An aspartate on a helix of the target, a bacterial MoaD/ThiS family protein, sits at the heart of the site, where it takes hydrogen bonds from two different loops of an antibody Fv. All structures and binding outcomes described here come from computation, and none is measured.

Target sequence: METADKNARGCQTAIQVLYFGLVRNAVKEAEETVMLPAGATVRDLLDILCQKHGEPLSDALFTVEGTLTASAMILLDGTNIYYAKGLDTEIDNQKSLHVLLTTTAMAGG

Starting Fv, heavy and light variable domains: VH: QVQLQESGPGLVKPSETLSLTCTVSGFSVGVSQWHWVRQAPGKGLEWLGVINPVVGEKYNTPFTSRLTISVDTSKNQFSLKLSSVTAADTAVYYCARARIKIIYHWGQGTLVTVSS VL: EIVLTQSPDFQSVTPKEKVTITCRASQSVGSYLHWYQQKPDQSPKLLIKHASVLQSGIPSRFSGSGSGTDFTLTINSLEAEDAATYYCQQSYGNRWTFGQGTKLEIK

Predicted structure:
Amino acid sequence: METADKNARGCQTAIQVLYFGLVRNAVKEAEETVMLPAGATVRDLLDILCQKHGEPLSDALFTVEGTLTASAMILLDGTNIYYAKGLDTEIDNQKSLHVLLTTTAMAGG
Amino acid sequence: QVQLQESGPGLVKPSETLSLTCTVSGFSVGVSQWHWVRQAPGKGLEWLGVINPVVGEKYNTPFTSRLTISVDTSKNQFSLKLSSVTAADTAVYYCARARIKIIYHWGQGTLVTVSS
Amino acid sequence: EIVLTQSPDFQSVTPKEKVTITCRASQSVGSYLHWYQQKPDQSPKLLIKHASVLQSGIPSRFSGSGSGTDFTLTINSLEAEDAATYYCQQSYGNRWTFGQGTKLEIK
Repeated sequence: METADKNARGCQTAIQVLYFGLVRNAVKEAEETVMLPAGATVRDLLDILCQKHGEPLSDALFTVEGTLTASAMILLDGTNIYYAKGLDTEIDNQKSLHVLLTTTAMAGG
Repeated sequence: QVQLQESGPGLVKPSETLSLTCTVSGFSVGVSQWHWVRQAPGKGLEWLGVINPVVGEKYNTPFTSRLTISVDTSKNQFSLKLSSVTAADTAVYYCARARIKIIYHWGQGTLVTVSS
Repeated sequence: EIVLTQSPDFQSVTPKEKVTITCRASQSVGSYLHWYQQKPDQSPKLLIKHASVLQSGIPSRFSGSGSGTDFTLTINSLEAEDAATYYCQQSYGNRWTFGQGTKLEIK
């Protein structure tokens, strides 16, 4: 049954998640690798991570309305997702996601 | 739109295995949190468990020895098997999708009756 | 296991009156407490998320409050269509639970 798993993985890409600062302390991990299907978004990845790490991560990243907190910084291959499609940014060829909290909210528009 | 539809036999004999499938459309089953919840006739809602294809499954304590939740990404489905059923397992079974720890989408539900 | 206890189990109410339903958790769930409405022969519908945040499309007469162990769902001016069973549900930790339900009927 090895071929079924390999065929499923042929539709998936690996992304490395790196935690910094207060988030790293909260989840007690520095990094992990997640396999995602094609077309997955940053929202999908954060949902997976919040199920795995629970409230320490979900409290750090999300408001009660379900939006990212103003202090959350999410970088996809070094680019802040704010300057892309935010949580709806698709993960295609990118290799890394950095997750951290900042004391300064990102402004722009 | 995400749509969820339960399917499976409506009648199961005592001591046999109850088997249900939830077909997912409008979204990939390969991501997100996929739940099963049941409701015995005239009773409240009872959470059975969850599967995330990347993280794995968690089951409600009374069901850990009898319940298996699994995902079939090629068919975009997830499934429930409950072994050694009794009349107490008669219920409407719902599949559901959660995001960031909140269930937003429910299937229509399917009644399974356990009777000889 | 986190047990959620709702009060009352049943209430018969007059239209336009204020209705209050409580949910008490056996241990703190923070703000991971959500409210669902279930009308007869229908699937549950999300009303309130994270104790107090109204879900999109839900009438403003519904509101929620509380944190930790004590939570309240309020319907400020009951409509006939609000006759239903209401459930609190917690998503704290790895095992989720529902309250036993509160059935509202119209007098």

Numbering runs sequentially along each chain and follows no antibody convention. Binder residues are labelled heavy or light, and all others belong to the target.

The aspartate is D47, and its partners are the side chain of heavy Q33 and the backbone of heavy I100. The heavy chain covers the surface around it, from P37 to Q51 and K52, while the light chain meets acidic E55 and D59 and a loop bearing V64 and E65. Each round adds mutations to the best design so far, the incumbent, and is compared with it.

## Round 1: heavy V31L and K101R

With heavy V31L in CDR-H1 and heavy K101R in CDR-H3, the design is predicted to bind more tightly. The longer leucine keeps the valine's contacts with target P37 and D44 and also reaches A40. The arginine gives up the lysine's salt bridge to E55, lying against G54 and donating a hydrogen bond to the C50 backbone instead. Either mutation could supply the gain, and both enter the new incumbent.

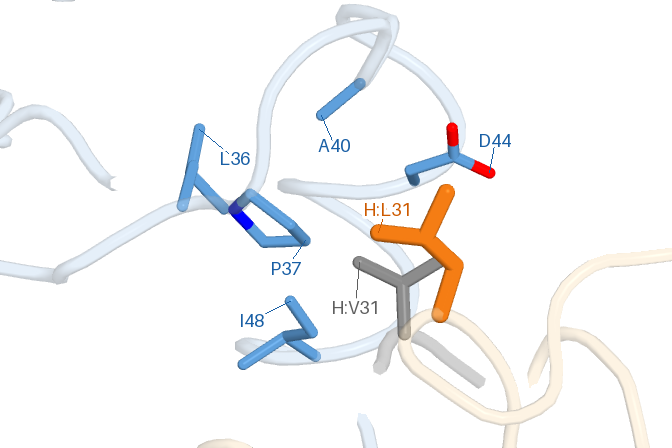
Heavy V31L near target P37, A40 and D44, with the old side chain in gray, the new one in orange and target residues in blue. Dashes in these pictures mark polar contacts in a single prediction; the text counts only contacts that most of the models share.

## Round 2: heavy L31D and Q33R

Heavy L31D and heavy Q33R, both in CDR-H1, rank far lower, and the variant cannot be placed reliably on the target. Aspartate would bring a negative charge beside target D44, where leucine supplies nonpolar packing. Arginine may be too long to reproduce the glutamine's hydrogen bonds with D47 and Q51. Both explanations are inferred from the incumbent, which stays.

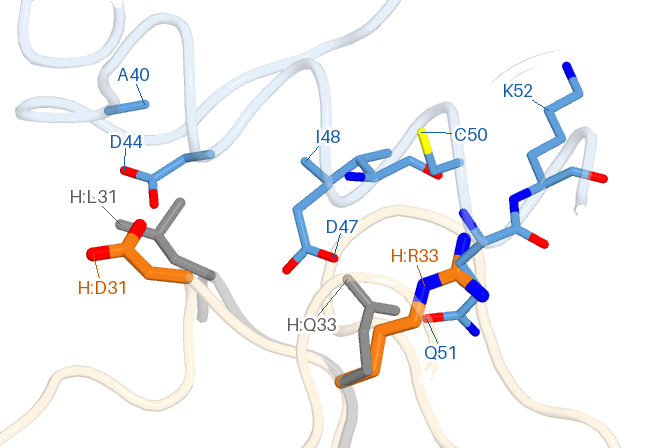
Heavy L31D and Q33R laid onto the earlier design's pose, near target A40, D44, D47 and Q51.

## Round 3: heavy F27K and N52L, light Y92H

The combination of heavy F27K, heavy N52L and light Y92H is predicted to bind more weakly. Each new contact looks reasonable: the CDR-H1 lysine forms a salt bridge with target D44, the CDR-H2 leucine rests on Q51, and the CDR-L3 histidine adds a hydrogen bond to E55. Light Y32 loses its bond to the D59 backbone, but the contacts do not clearly explain the decline. None of the three is kept.

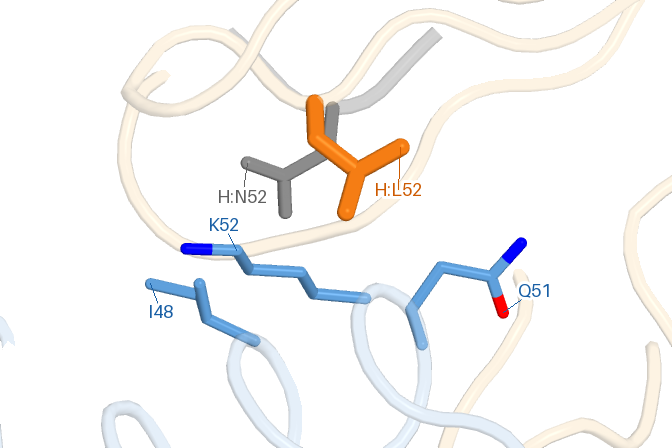
Heavy N52L beside target I48, Q51 and K52.

## Round 4: heavy F27L, light H50Y and Y92H

Together, heavy F27L, light H50Y and light Y92H are predicted to be very harmful. No dependable model of the complex emerges. In the incumbent, light H50 of CDR-L2 lies against target V64, and a larger ring might crowd that contact. The other two mutations, near D44 and E55, could also contribute, and all are discarded.

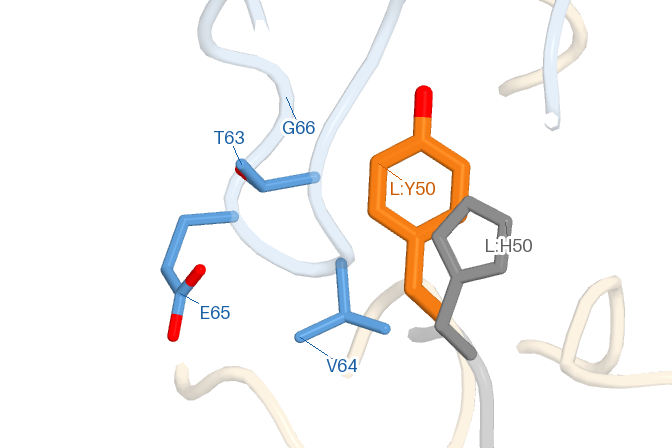
Light H50Y beside the target loop from T63 to G66.

## Round 5: heavy V55I, light H50G

Pairing heavy V55I with light H50G gives a design that ranks lower. The CDR-H2 isoleucine adds target Q51 to an existing contact with K52, whereas glycine removes nearly all of the histidine's packing against V64. Light K49 now touches that valine, and heavy R99 comes close to the similarly charged R43. The missing ring and this repulsion are plausible costs, and the incumbent holds.

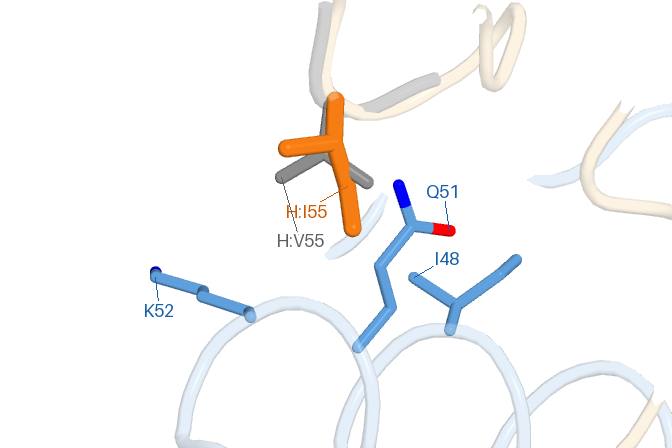
Heavy V55I with target I48, Q51 and K52.

## Round 6: heavy L31K, light V53I

Heavy L31K with light V53I is predicted to bind much more weakly, and the pair is dropped. The bound arrangement is uncertain, so only the old contacts offer guidance. Lysine might seem a natural partner for target D44, but the leucine also covers P37 and A40, which offer a charged group nothing in exchange for its water. Extra bulk at light 53, against V64 and E65, may matter too.

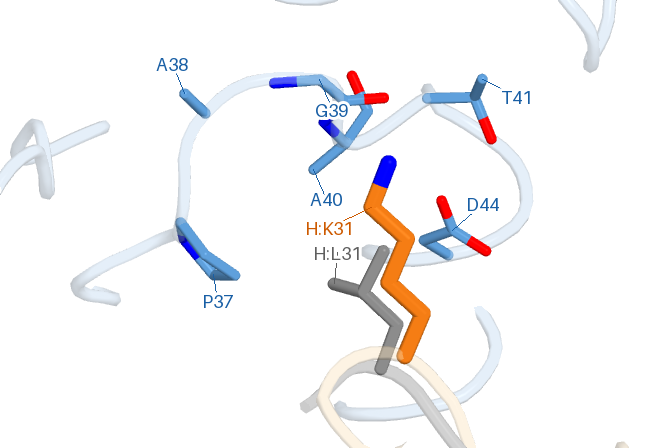
Heavy L31K superimposed on the earlier design's pose, near target P37, A40 and D44.

## Round 7: heavy L31N and R99A

The variant carrying heavy L31N and heavy R99A ranks far below the incumbent and is set aside. Its position on the target is unresolved. Heavy R99 in CDR-H3 only grazes target D47, so alanine removes little direct contact, although it could alter the loop. The likelier cost is a polar amide replacing leucine against P37 and A40.

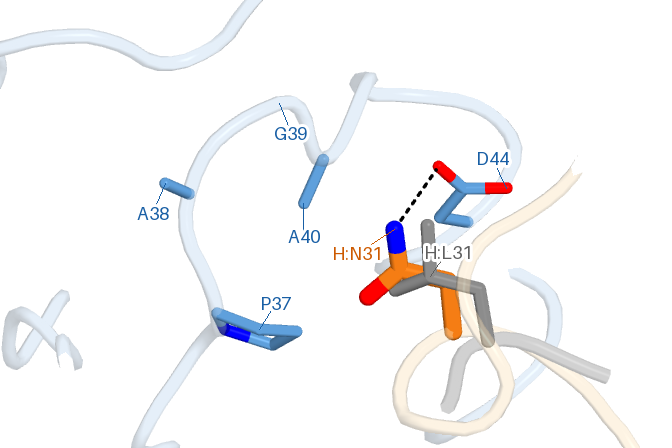
Heavy L31N near target P37, A40 and D44.

## Round 8: light K49I and V53I

Two isoleucines, from light K49I and light V53I, are predicted to be strongly harmful. Although light K49 is a framework residue, it donates a hydrogen bond to the backbone of target E65. Isoleucine cannot do this and merely brushes V64. Light 53 keeps the same partners, V64 and E65, while heavy R99 again approaches R43. The lost hydrogen bond is a reasonable suspect, and neither mutation is retained.

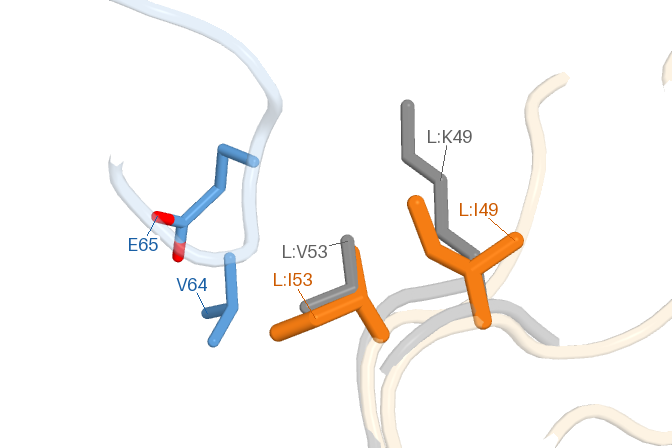
Light K49I and V53I beside target V64 and E65.

## Round 9: heavy R101A, light H50Y

After heavy R101A and light H50Y, the Fv is predicted to bind far more weakly, so the incumbent remains. There is no trustworthy structure to inspect. Alanine could not replace the arginine's hydrogen bond to the target C50 backbone, and tyrosine may fit poorly at V64. Light H50Y has now appeared in two large declines, each time with other mutations.

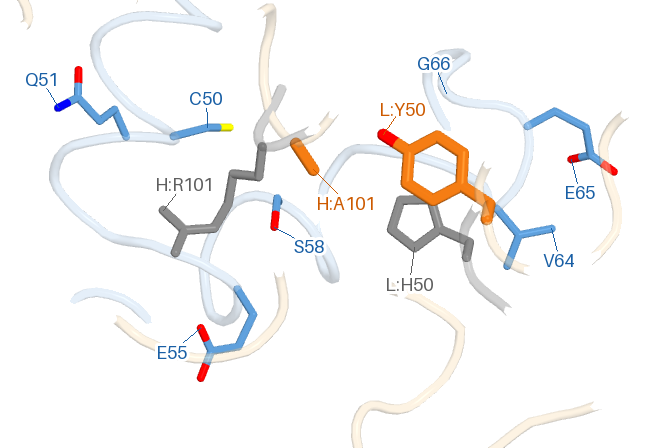
Heavy R101A and light H50Y with target C50, E55, V64 and E65.

## Round 10: heavy S28N and R101K

Heavy S28N and the reversion heavy R101K are predicted to be harmless, ranking about level with the incumbent without displacing it. The asparagine makes only glancing contact with target P37. Lysine recovers the E55 salt bridge and relinquishes the arginine's contacts with C50 and G54. The two basic residues appear roughly interchangeable here, which suggests that leucine supplies much of the gain in round 1.

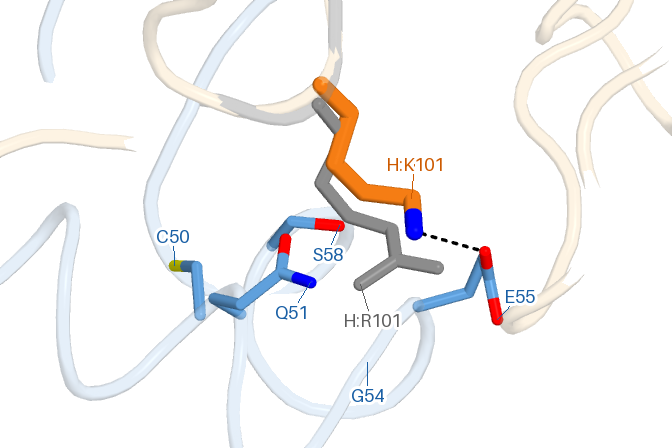
Heavy R101K among target C50, G54 and E55.

## Round 11: heavy I51W, light H50W

Introducing heavy I51W and light H50W sends the design far down the ranking, with no well-defined binding mode. Heavy I51 scarcely meets target Q51, so tryptophan there may disturb the antibody's own packing. At light 50, the indole may be too large for the space beside V64, as suspected for tyrosine. The incumbent is unchanged.

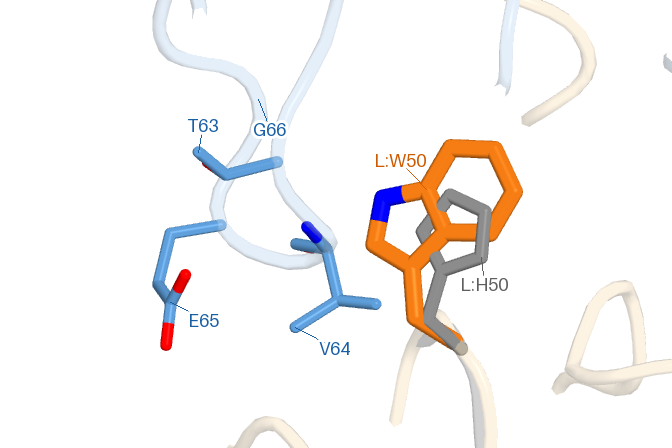
Light H50W laid onto the earlier design's pose, beside target T63, V64, E65 and G66.

## Round 12: heavy K58E and R99Y, light R95L

Heavy K58E, heavy R99Y and light R95L together rank higher and form the new incumbent. Tyrosine lies against target R43 and D47 and forms a hydrogen bond with R43, replacing an arginine that makes little contact and can be repelled by that residue. Neighbouring heavy I100 gains contact with C50.

Neither heavy 58 nor light 95 touches the target consistently, before or after. The tyrosine is therefore the most visible explanation, though the others could act through overall charge or loop shape.

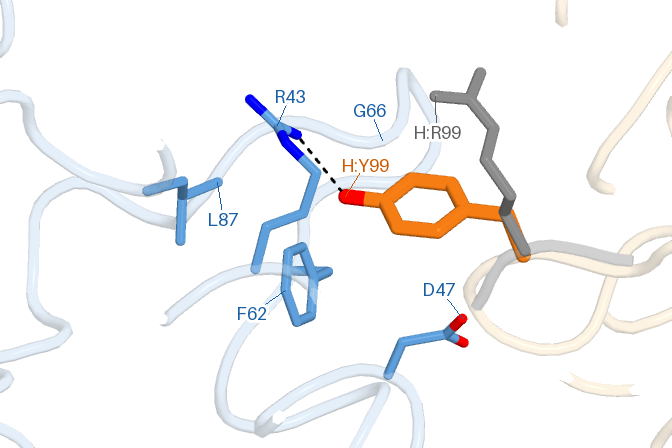
Heavy R99Y with target R43, D47 and F62.

## Round 13: heavy L31N and V54I, light K49I

A design with heavy L31N, heavy V54I and light K49I is predicted to bind much more weakly and is not carried forward. Heavy I54 extends its packing from target I48 to V34, L49 and K52. However, the asparagine loses P37, and light I49 again forfeits the hydrogen bond to the E65 backbone. Broader contact in CDR-H2 apparently cannot offset these losses.

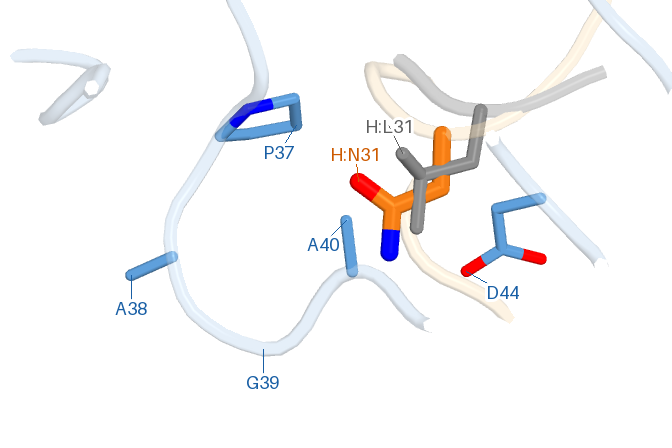
Heavy L31N beside target D44 and the stretch from P37 to A40.

## Round 14: heavy S32G and Q33N

The adjacent CDR-H1 mutations heavy S32G and heavy Q33N are predicted to be helpful, and both join the incumbent. Going into this round, the glutamine bonds to the backbone of target D47. The shorter asparagine bonds to its side chain and still rests against Q51. Glycine gives up a marginal contact with D47, and heavy V55 gains I48 and Q51. A shorter amide on a more flexible loop may seat better, but the two effects cannot be separated.

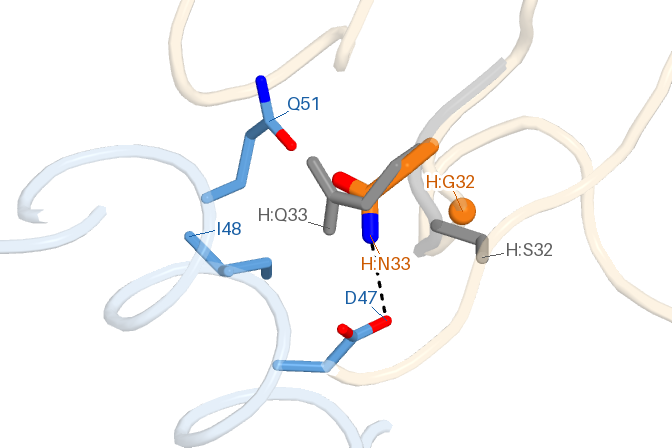
Heavy S32G and Q33N near target D47, I48 and Q51.

## Round 15: heavy L31V, N33E and Y99R

Heavy N33E, combined with the reversions heavy L31V and heavy Y99R, ranks far lower and is rejected. The complex is too uncertain for its contacts to be read. Glutamate would face target D47 with a like charge, valine would probably lose A40, and arginine would return a positive charge to the vicinity of R43. Any of these could contribute.

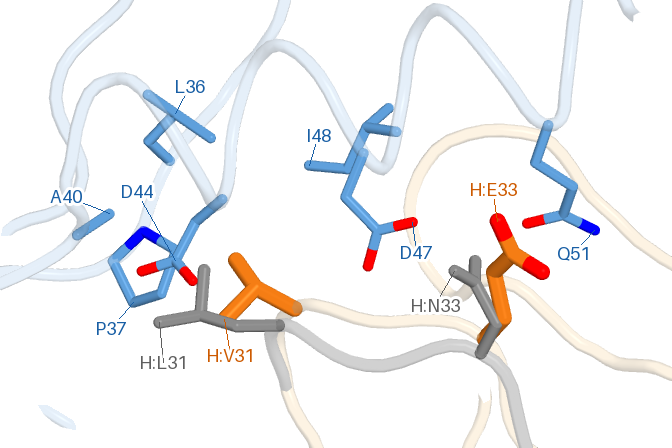
Heavy L31V and N33E with target P37, A40, D44, D47 and Q51.

## Round 16: heavy V50Y and N52I, light V53K

Weaker binding is predicted for heavy V50Y, heavy N52I and light V53K. Both new heavy side chains meet target Q51, the isoleucine also touches I48, and the lysine forms a salt bridge with E65. Meanwhile heavy V55 loses Q51 and light K49 loses its packing against E65. The new contacts may partly displace old ones, but they do not account well for the result. The incumbent stands.

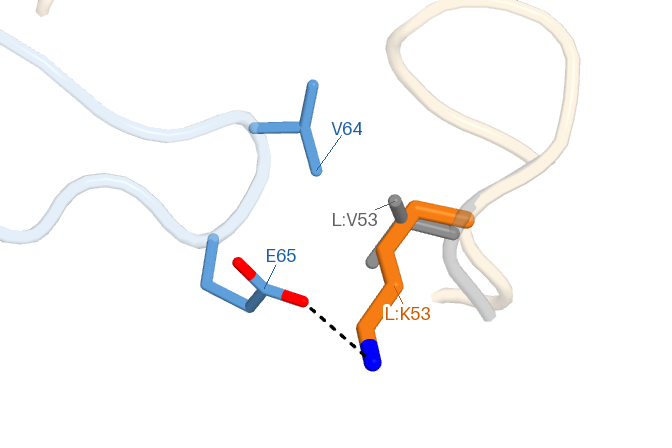
Light V53K beside target V64 and E65.

## Round 17: light Y32R and H50N

Light Y32R and light H50N leave the ranking essentially unchanged. In CDR-L1, arginine exchanges the tyrosine's hydrogen bonds to target S58 and D59 for salt bridges with E55 and D59. The asparagine preserves contact with V64 and bonds to its backbone, while heavy R101 loses its bond to C50. Gains and losses seem to balance, and the incumbent is retained.

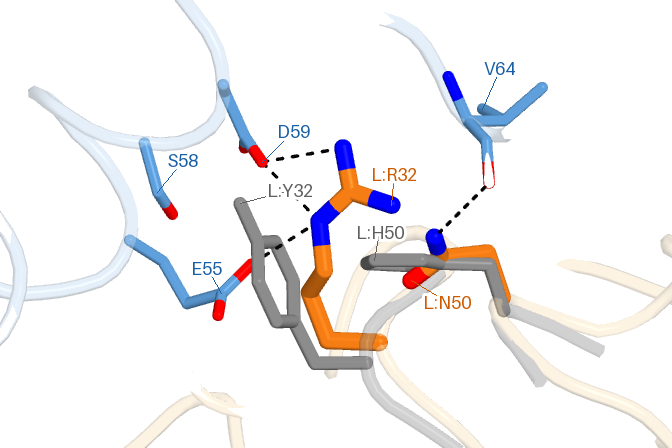
Light Y32R and H50N with target E55, S58, D59 and V64.

## Round 18: heavy N33D and R101K

Heavy N33D with heavy R101K is predicted to be severely harmful, and neither is adopted. Aspartate has nearly the shape of asparagine and still touches target Q51, but it replaces a hydrogen bond donor with a negative charge next to D47. Lysine makes the same switch to E55 that appears harmless in round 10, so repulsion between the two aspartates is the probable cause.

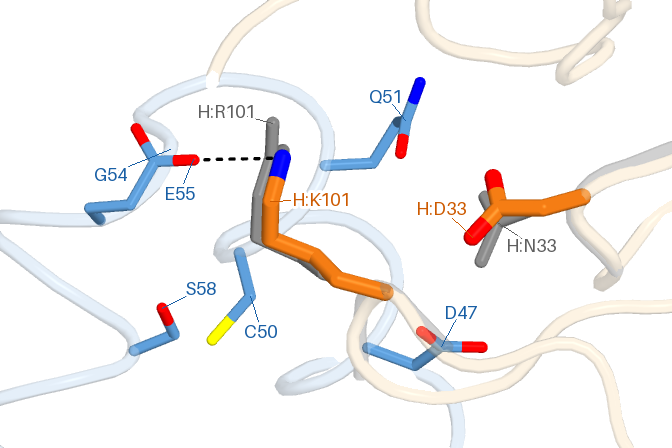
Heavy N33D and R101K with target D47, C50, Q51 and E55.

## What the target asks of a binder

The best design is the incumbent from round 14, which ranks far above the start and has a confidently predicted interface. It carries heavy V31L, S32G, Q33N, K58E, R99Y and K101R, together with light R95L.

Final Fv: VH: QVQLQESGPGLVKPSETLSLTCTVSGFSVGLGNWHWVRQAPGKGLEWLGVINPVVGEEYNTPFTSRLTISVDTSKNQFSLKLSSVTAADTAVYYCARAYIRIIYHWGQGTLVTVSS VL: EIVLTQSPDFQSVTPKEKVTITCRASQSVGSYLHWYQQKPDQSPKLLIKHASVLQSGIPSRFSGSGSGTDFTLTINSLEAEDAATYYCQQSYGNLWTFGQGTKLEIK

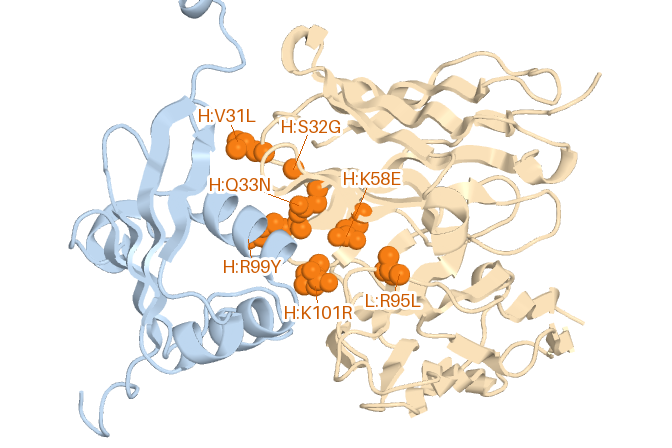
The final complex, with the target in pale blue, the binder in pale orange and side chains that differ from the start as orange spheres.

The predictions favor neutral partners around target D47: a short amide at heavy 33, the backbone of heavy I100, and a tyrosine at heavy 99 that also engages R43. Nonpolar side chains flank this centre, with leucine at heavy 31 over P37 and A40 and valines at heavy 54 and 55 against I48. Heavy 101 suits a long basic residue, either arginine or lysine.

On the light chain, the predictions favor keeping light K49 for the E65 backbone and a medium-sized residue at light 50, histidine or possibly asparagine, beside light V53 on target V64. Acidic E55 and D59 are served by hydrogen bond donors at light 32 and 92, both tyrosines in the final design.

The changes to avoid, each seen only alongside other mutations, are a charge at heavy 33, a polar or charged residue at heavy 31, isoleucine at light 49, and glycine or a large aromatic ring at light 50. Although the site is rich in acidic residues, added salt bridges do not accompany a higher rank in any round. The predictions lean toward close packing and well-placed hydrogen bonds, with like charges kept apart.